Antibody Fv edits against a flavodoxin domain-containing protein

The target was a flavodoxin domain-containing protein from Bacillota, possibly a single domain of it.

Target sequence: MNNVKIVYATKTKHSKKIAMALAQALNVQAADIASKPNIGTADLLFIASGIYGGTSLPSLLEFAESLDRENIQKVVFLTSSVKKTQGQDAVRKILEEKGIPVVDEIHCQGSFLFMKFGHPNKSDIAEAIESSLKIINR

Starting Fv, with the heavy chain (HC) and light chain (LC) each numbered sequentially: VH: QVQLVQSGAEVKKPGASVKVSCKAFGYTDDYDQIHWVRQAPGQGLEWVGWIALDFPVTNYAQKFQGRVTMTRDTSISTAYMELSRLRSDDTAVYYCARLFNPNAPDDIWGQGTMVTVSS VL: DIQMTQSPSSVSASVGDRVTIACRASESVTNILNWYQQRPGKAPQLLIYARSSLASGVPSRFSGSGSGTDFTLTINSLQPEDFATYYCQQSSIFSYTFGGGTKLEIK

Backbone model:
Amino acid sequence: MNNVKIVYATKTKHSKKIAMALAQALNVQAADIASKPNIGTADLLFIASGIYGGTSLPSLLEFAESLDRENIQKVVFLTSSVKKTQGQDAVRKILEEKGIPVVDEIHCQGSFLFMKFGHPNKSDIAEAIESSLKIINR
Amino acid sequence: QVQLVQSGAEVKKPGASVKVSCKAFGYTDDYDQIHWVRQAPGQGLEWVGWIALDFPVTNYAQKFQGRVTMTRDTSISTAYMELSRLRSDDTAVYYCARLFNPNAPDDIWGQGTMVTVSS
Amino acid sequence: DIQMTQSPSSVSASVGDRVTIACRASESVTNILNWYQQRPGKAPQLLIYARSSLASGVPSRFSGSGSGTDFTLTINSLQPEDFATYYCQQSSIFSYTFGGGTKLEIK
Repeated sequence: MNNVKIVYATKTKHSKKIAMALAQALNVQAADIASKPNIGTADLLFIASGIYGGTSLPSLLEFAESLDRENIQKVVFLTSSVKKTQGQDAVRKILEEKGIPVVDEIHCQGSFLFMKFGHPNKSDIAEAIESSLKIINR
Repeated sequence: QVQLVQSGAEVKKPGASVKVSCKAFGYTDDYDQIHWVRQAPGQGLEWVGWIALDFPVTNYAQKFQGRVTMTRDTSISTAYMELSRLRSDDTAVYYCARLFNPNAPDDIWGQGTMVTVSS
Repeated sequence: DIQMTQSPSSVSASVGDRVTIACRASESVTNILNWYQQRPGKAPQLLIYARSSLASGVPSRFSGSGSGTDFTLTINSLQPEDFATYYCQQSSIFSYTFGGGTKLEIK
């Protein structure tokens, strides 16, 4: 697992924090999807984003539509959400229809509003990083 | 601009511990890491480990596992490195640094802290 | 851990000379390979990052190249300020490793 890329899409900075912490641990760049990055090829692409109003960000859906199976081998979601049952279902569907496997979804509990005060805390972020490192070592 | 300022020189006996501080000024983003790199007199650079400033995440070089503890106090933007069970070959200048990372390409080094371990 | 072996350990050269310093990794370096310059009594300073990119303010007489396990720092037309020790450094997911250093001395 040699070519790891990280992108993030966020309204609240929580997904940027997770993405940047992982990027520093991996010594790779993290790119904001809003800049419309050209990520080229990846053996593993981490996509860090939240669930907002029960859905994925429109910019993340657009980004997923732009990906190509020839360039992106596998995807892992780093999902910031209040509930572990909330996932990037629409993004997953787009990627799977393109033949891009989503091999894991790592949840970091978030406090996007007042429903889960104290999250994501620093321990939540550290656990997400540890889980991501285990996936890279598979 | 980030500047890293370290605590002053230390003289210790074998078997003691030392705790070196590194205060960050002109603070960076929440995800920054502080690395510790040492250099024995007349020798090369040796990576000791890193600590994230804002998260409870550390990564130590295997050689130092079990003897080094890195901590931080985010309220004063200060990282610490404590090395225990000191030996004479731990005599070195200890640097804290922000090393190159693709998301923060400039390096920043503290001035270094001389730690002398002598019987 | 990836071990980094530098050669030569020291070199004597004159102002205006071309000097080449080698760095060999014990296994393929896939993430980051950097070069540092350290002048006597000073902290190290980033010289080249990501194998071949010049750090801010570094003159074009410095260049880096290589891939896999073999990397080279080249200094064209040495200047008096280039007499220092040079370190290669790899960054991986789990470790940071410096080479043993190459001391560049005035002949």

All structures and binding outcomes described here were computed, and none was measured.

The first trial was LC Ile93Gly, in CDR-L3. The starting design could not be placed reliably on the target, so the isoleucine had no assignable contacts. The variant underperformed in silico, leaving the starting design as the current lead. Its placement was uncertain too. Glycine removes a hydrophobic side chain and loosens a loop, but there were no contacts to show whether either mattered.

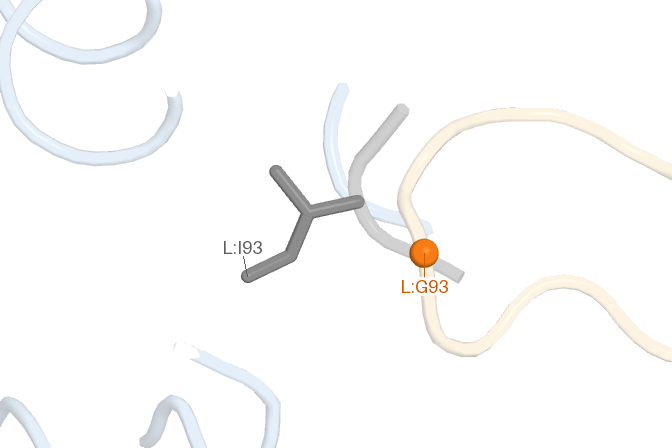
LC Ile93Gly, with the old binder laid onto the new pose and no target residue near enough to draw (close-ups show the old side chain in gray, the new one in orange and target residues in blue). Throughout, dashed lines are the polar contacts of just the one model drawn; the description keeps to bonds found in a majority of the models.

The second trial was HC Asn103Tyr, in CDR-H3, again at a residue with no dependable partners. It scored below the current lead and was dropped. The larger aromatic side chain did not produce a settled binding mode, so the structure offered no explanation.

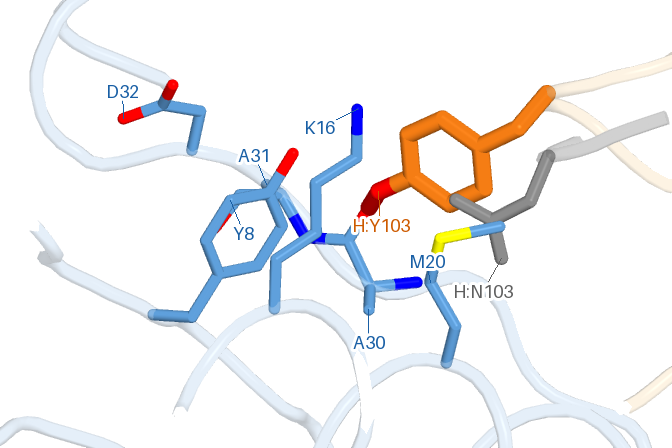
HC Asn103Tyr, with the old binder laid onto the new pose, near target Tyr8, Lys16, Met20, Ala30, Ala31 and Asp32.

The third trial was HC Ala52Phe, in CDR-H2, where the alanine likewise had no assignable contacts. This variant came out far ahead in the prediction and became the current lead. The Fv now had a well-defined pose, with the new ring resting against target Ala21, Gln24, Ala25 and Ile129. Alanines on a helix face leave a shallow nonpolar surface, and phenylalanine probably covered it in a way that a methyl group could not.

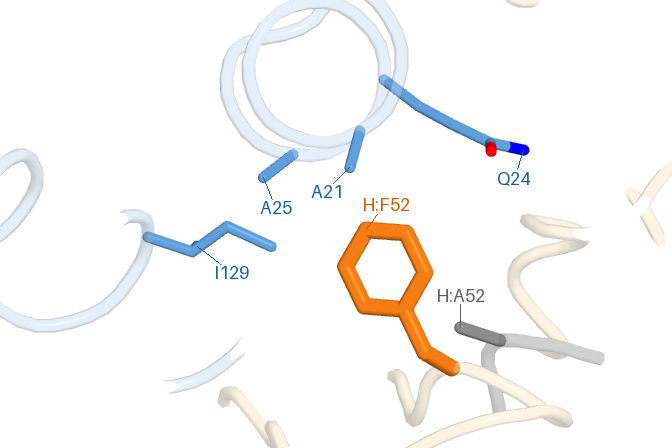
HC Ala52Phe with target Ala21, Gln24, Ala25 and Ile129.

The fourth trial combined HC Tyr31Thr + HC Phe52Gln + LC Ile93Val. HC Tyr31, in CDR-H1, lay against target Lys17 and Ala21, and its backbone hydrogen-bonded to target Gln24. HC Phe52 covered the patch just described, while LC Ile93 touched target Leu26 and Ile136. The variant scored far below the current lead and was discarded. It no longer had a reliable pose. Putting a polar amide at HC 52 was the likeliest cause, given what the ring had done there, but the two other shortened side chains could also have contributed.

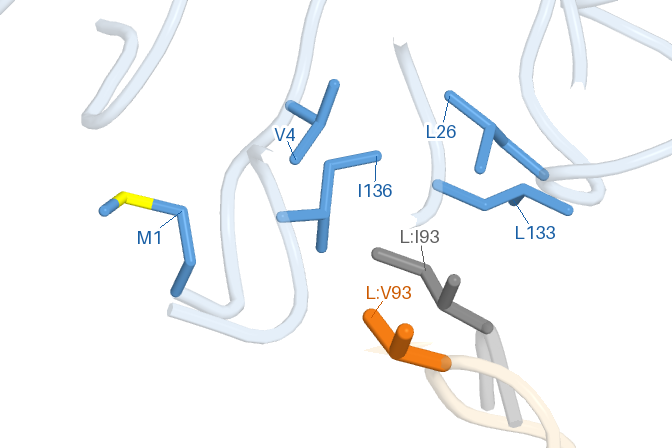
LC Ile93Val, with the variant laid onto the earlier design's pose, near target Met1, Val4, Leu26, Leu133 and Ile136.

The fifth trial was HC Tyr31Phe + HC Asp32Glu + HC Gln33Leu, all in CDR-H1. The tyrosine had the contacts given above, the aspartate grazed target Gln24, and the glutamine lay against that same residue and hydrogen-bonded to its backbone. The set outperformed the current lead in silico, and all three edits were carried forward. HC Phe31 kept the tyrosine's contacts, and HC Glu32 remained marginal. HC Leu33 still leaned on target Gln24 without the hydrogen bond, and HC Asn103 lost a bond to the backbone of target Ala30. A less polar surface beside the alanine-rich helix may have outweighed those losses, though no single edit could be credited.

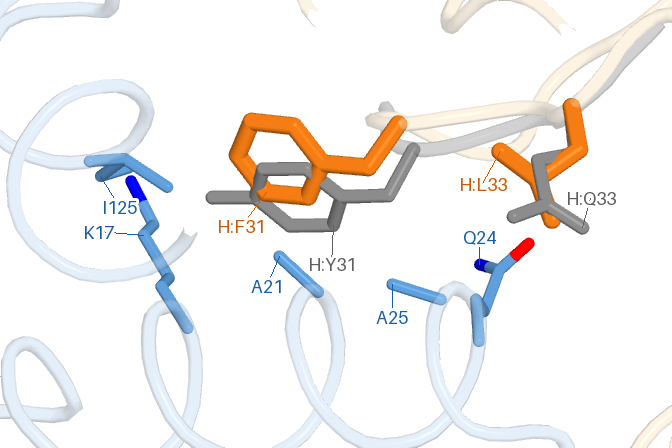
HC Tyr31Phe + HC Gln33Leu with target Lys17, Ala21, Gln24, Ala25 and Ile125.

The sixth trial paired HC Phe55Leu + LC Ser92Leu. The CDR-H2 phenylalanine spanned target Lys122, Ile125, Ala126 and Ile129, whereas the CDR-L3 serine had no consistent partner. The pair came out about level with the current lead and was not kept. HC Leu55 reached only target Lys122 and Ile125, LC Leu92 brushed target Asn2, and HC Asn103 came away from target Met20. The ring's extra reach was apparently dispensable, unless the LC edit offset its loss.

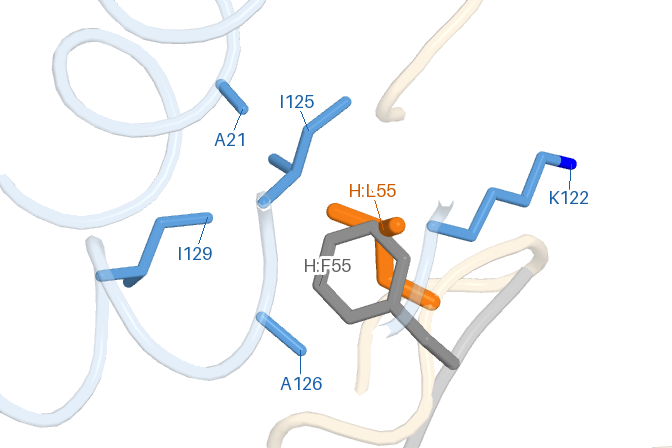
HC Phe55Leu with target Ala21, Lys122, Ile125, Ala126 and Ile129.

The seventh trial was HC Asp30Glu + HC Pro102Val. The CDR-H1 aspartate made no lasting contact, and the CDR-H3 proline sat against target Asn27, Val28 and Gln29. Scoring above the current lead, this variant replaced it. HC Glu30 only skimmed target Lys17. HC Val102 stayed against target Val28 and Gln29 and made a hydrogen bond from its own backbone to target Asn27. Nearby, HC Asn101 settled against target Asn27 and HC Asn103 bonded to the backbone of target Ala23. In exchange, HC Leu33, HC Asn103 and LC Ile32 lost their packing against target Gln24, Met20 and Asn27, respectively. Valine has the backbone NH that proline lacks, which plausibly helped CDR-H3 fit this target loop, although the edits were not tested separately.

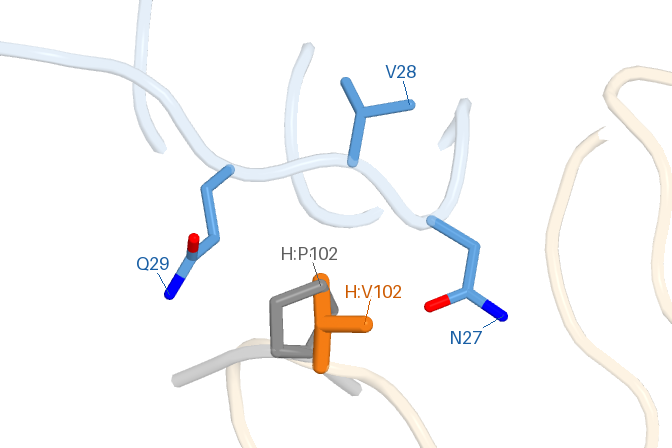
HC Pro102Val with target Asn27, Val28 and Gln29.

The eighth trial was LC Arg51Ala + LC Ser91Asp. The CDR-L2 arginine had no regular target partner, and the CDR-L3 serine hydrogen-bonded to target Asn27. The prediction was essentially a tie, so the current lead stood. LC Ala51 also stayed clear of the target, and LC Asp91 kept the bond. An asparagine amide can pair with either a hydroxyl or a carboxylate, which probably explained the tolerance.

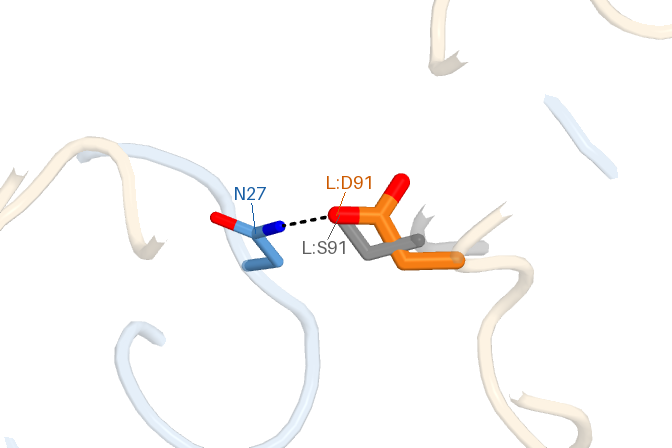
LC Ser91Asp with target Asn27.

The ninth trial was LC Tyr96Phe, at a CDR-L3 residue that only grazed target Asn27. It scored about the same and was set aside. The phenylalanine had no persistent contact. The hydrogen bonds from HC Asn103 to the target Ala23 backbone and from LC Ser91 to target Asn27 also disappeared, as did the contact of LC Ile93 with target Val4. That suggested that neither the hydroxyl nor these interactions were essential.

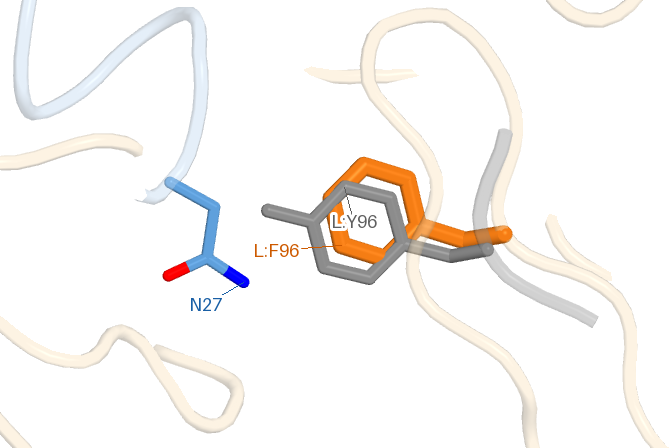
LC Tyr96Phe with target Asn27.

The tenth trial combined HC Asn101Ser + LC Ser91Asp + LC Phe94Thr. HC Asn101 lay against target Gln24 and Asn27 and bonded to the backbone of the former. LC Ser91 bonded to target Asn27, and LC Phe94, also in CDR-L3, covered target Ile136 and Asn137. The variant performed on a par with the current lead in silico and was not adopted. HC Ser101 hydrogen-bonded to target Gln24, LC Asp91 both bonded to and pressed against target Asn27, and LC Thr94 made only glancing contacts. HC Asn103 lost its bonds to the backbone of target Ala23 and Val28. Meanwhile, HC Leu33 regained target Gln24, the HC Phe100 backbone bonded to target Asn27, and LC Thr30 bonded to the backbone of target Asn2. The gains and losses may simply have balanced.

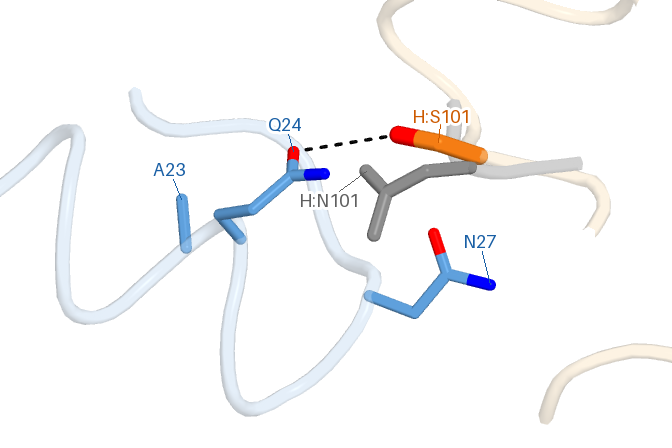
HC Asn101Ser with target Ala23, Gln24 and Asn27.

The eleventh trial was HC Phe55Ile + LC Ile32Tyr + LC Ser91Asn. HC Phe55 now rested on target Ile125 and Ala126, while LC Ile32, in CDR-L1, brushed target Asn27 and LC Ser91 bonded to it. The set came out roughly even in the prediction, and the current lead stayed. HC Ile55 met target Lys122 and Ala126, LC Tyr32 lay against target Asn27, and LC Asn91 bonded to that residue through both backbone and side chain. HC Phe52, Pro56 and Asn103 gained some packing, while HC Phe31 left target Met20. Extra contacts around target Asn27 seemed to add little.

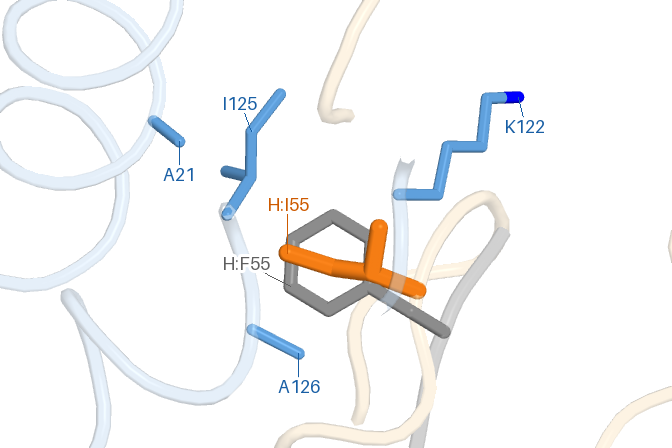
HC Phe55Ile with target Ala21, Lys122, Ile125 and Ala126.

The twelfth trial was LC Ile32Tyr alone, replacing the isoleucine that lightly touched target Asn27. It scored about level with the current lead and was not retained. The tyrosine again sat more fully against that asparagine, but covering a small polar side chain probably offered little hydrophobic benefit.

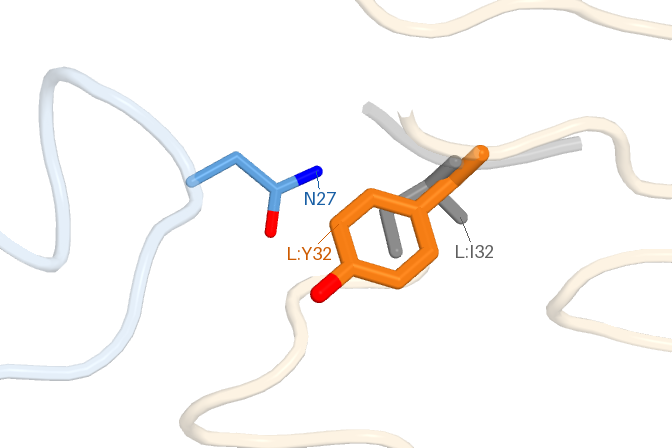
LC Ile32Tyr with target Asn27.

The thirteenth trial was HC Pro56Ile + HC Phe100Arg + LC Tyr96Phe. The CDR-H2 proline skimmed target Glu130, and both aromatics just reached target Asn27. This variant came out far behind in the prediction and was rejected. All three new residues made only marginal contact. HC Asn101 and Asn103 lost their bonds to the backbone of target Gln24 and Ala23, respectively, while HC Phe31 and Leu33 gained contacts with target Gln24. These shifts did not readily explain so large a drop. Since LC Tyr96Phe had been tolerated alone, suspicion fell on the HC edits: removing the proline may have loosened CDR-H2, or a charge in place of the ring may have disturbed CDR-H3.

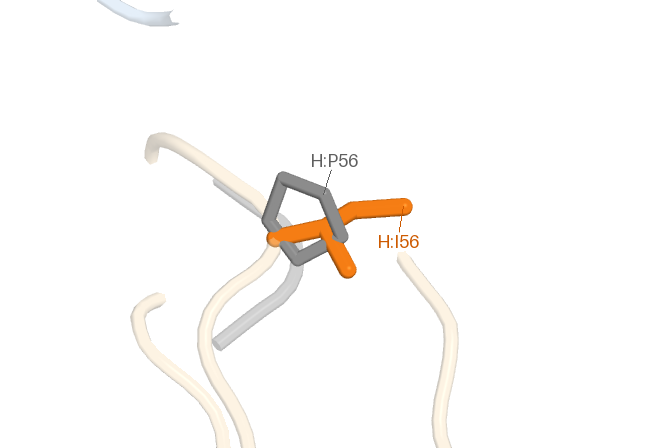
HC Pro56Ile, with no target residue near enough to draw.

The fourteenth trial was HC Asn101Ser + LC Phe94Thr. As before, the asparagine engaged target Gln24 and Asn27, and the phenylalanine covered target Ile136 and Asn137. The pair roughly matched the current lead in silico and was not kept. HC Ser101 bonded to target Gln24, and LC Thr94 only brushed the ring's former partners. HC Leu33 regained target Gln24, and HC Asn103 again lost its bonds to the target backbone. The resemblance to the tenth trial suggested that LC Ser91Asp had not been hiding a substantial penalty there.

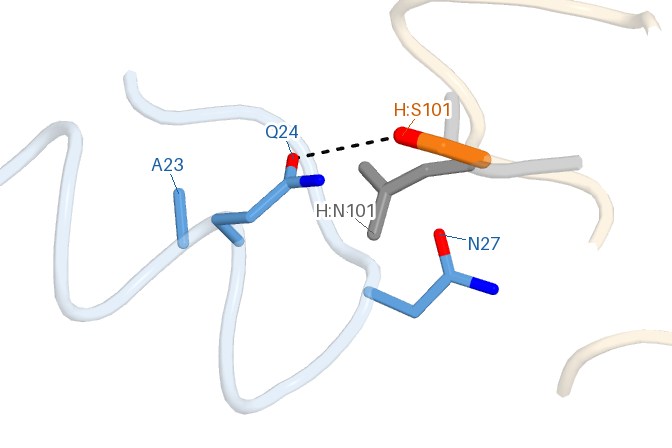
HC Asn101Ser beside target Ala23, Gln24 and Asn27.

The best design overall was therefore the one from the seventh trial, carrying HC Asp30Glu + HC Tyr31Phe + HC Asp32Glu + HC Gln33Leu + HC Ala52Phe + HC Pro102Val. It scored far above the starting design and had a confidently predicted interface.

Final design: VH: QVQLVQSGAEVKKPGASVKVSCKAFGYTDEFELIHWVRQAPGQGLEWVGWIFLDFPVTNYAQKFQGRVTMTRDTSISTAYMELSRLRSDDTAVYYCARLFNVNAPDDIWGQGTMVTVSS VL: DIQMTQSPSSVSASVGDRVTIACRASESVTNILNWYQQRPGKAPQLLIYARSSLASGVPSRFSGSGSGTDFTLTINSLQPEDFATYYCQQSSIFSYTFGGGTKLEIK

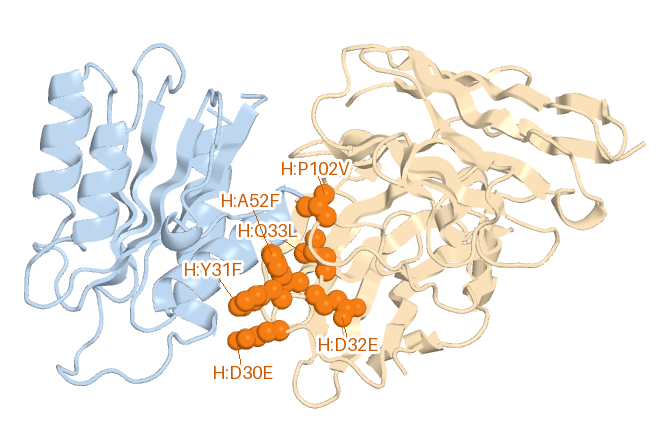
The whole final complex, with the target in pale blue, the binder in pale orange and the side chains that differ from the start as orange spheres.

Above all, the predictions favored nonpolar cover for the target's helices. Phenylalanine at HC 52, over target Gln24, Ala25 and Ile129, was the one edit that gave a large predicted gain by itself. Around it, HC Phe31 covered target Lys17, Met20, Ala21 and Ile125, while HC Trp50, Phe55 and Val57 extended the patch. Along the target loop from Asn27 to Gln29, the favored design had valine at HC 102, with its backbone free to hydrogen-bond, flanked by small polar residues. LC Ile93 added hydrophobic contact with target Val4, Leu26 and Ile136.

Other positions were more permissive in the combinations tried. The predictions accepted leucine or isoleucine at HC 55, serine at HC 101, tyrosine at LC 32, aspartate or asparagine at LC 91 and threonine at LC 94, and they did not reward extra LC contacts with target Asn27. They disfavored the sets that swapped the rings at HC 31 and 52 for polar residues or replaced HC Pro56 and Phe100, even though the latter two hardly met the target. Glycine at LC 93 and tyrosine at HC 103 were also disfavored, though both were tried only before the Fv had a defined pose.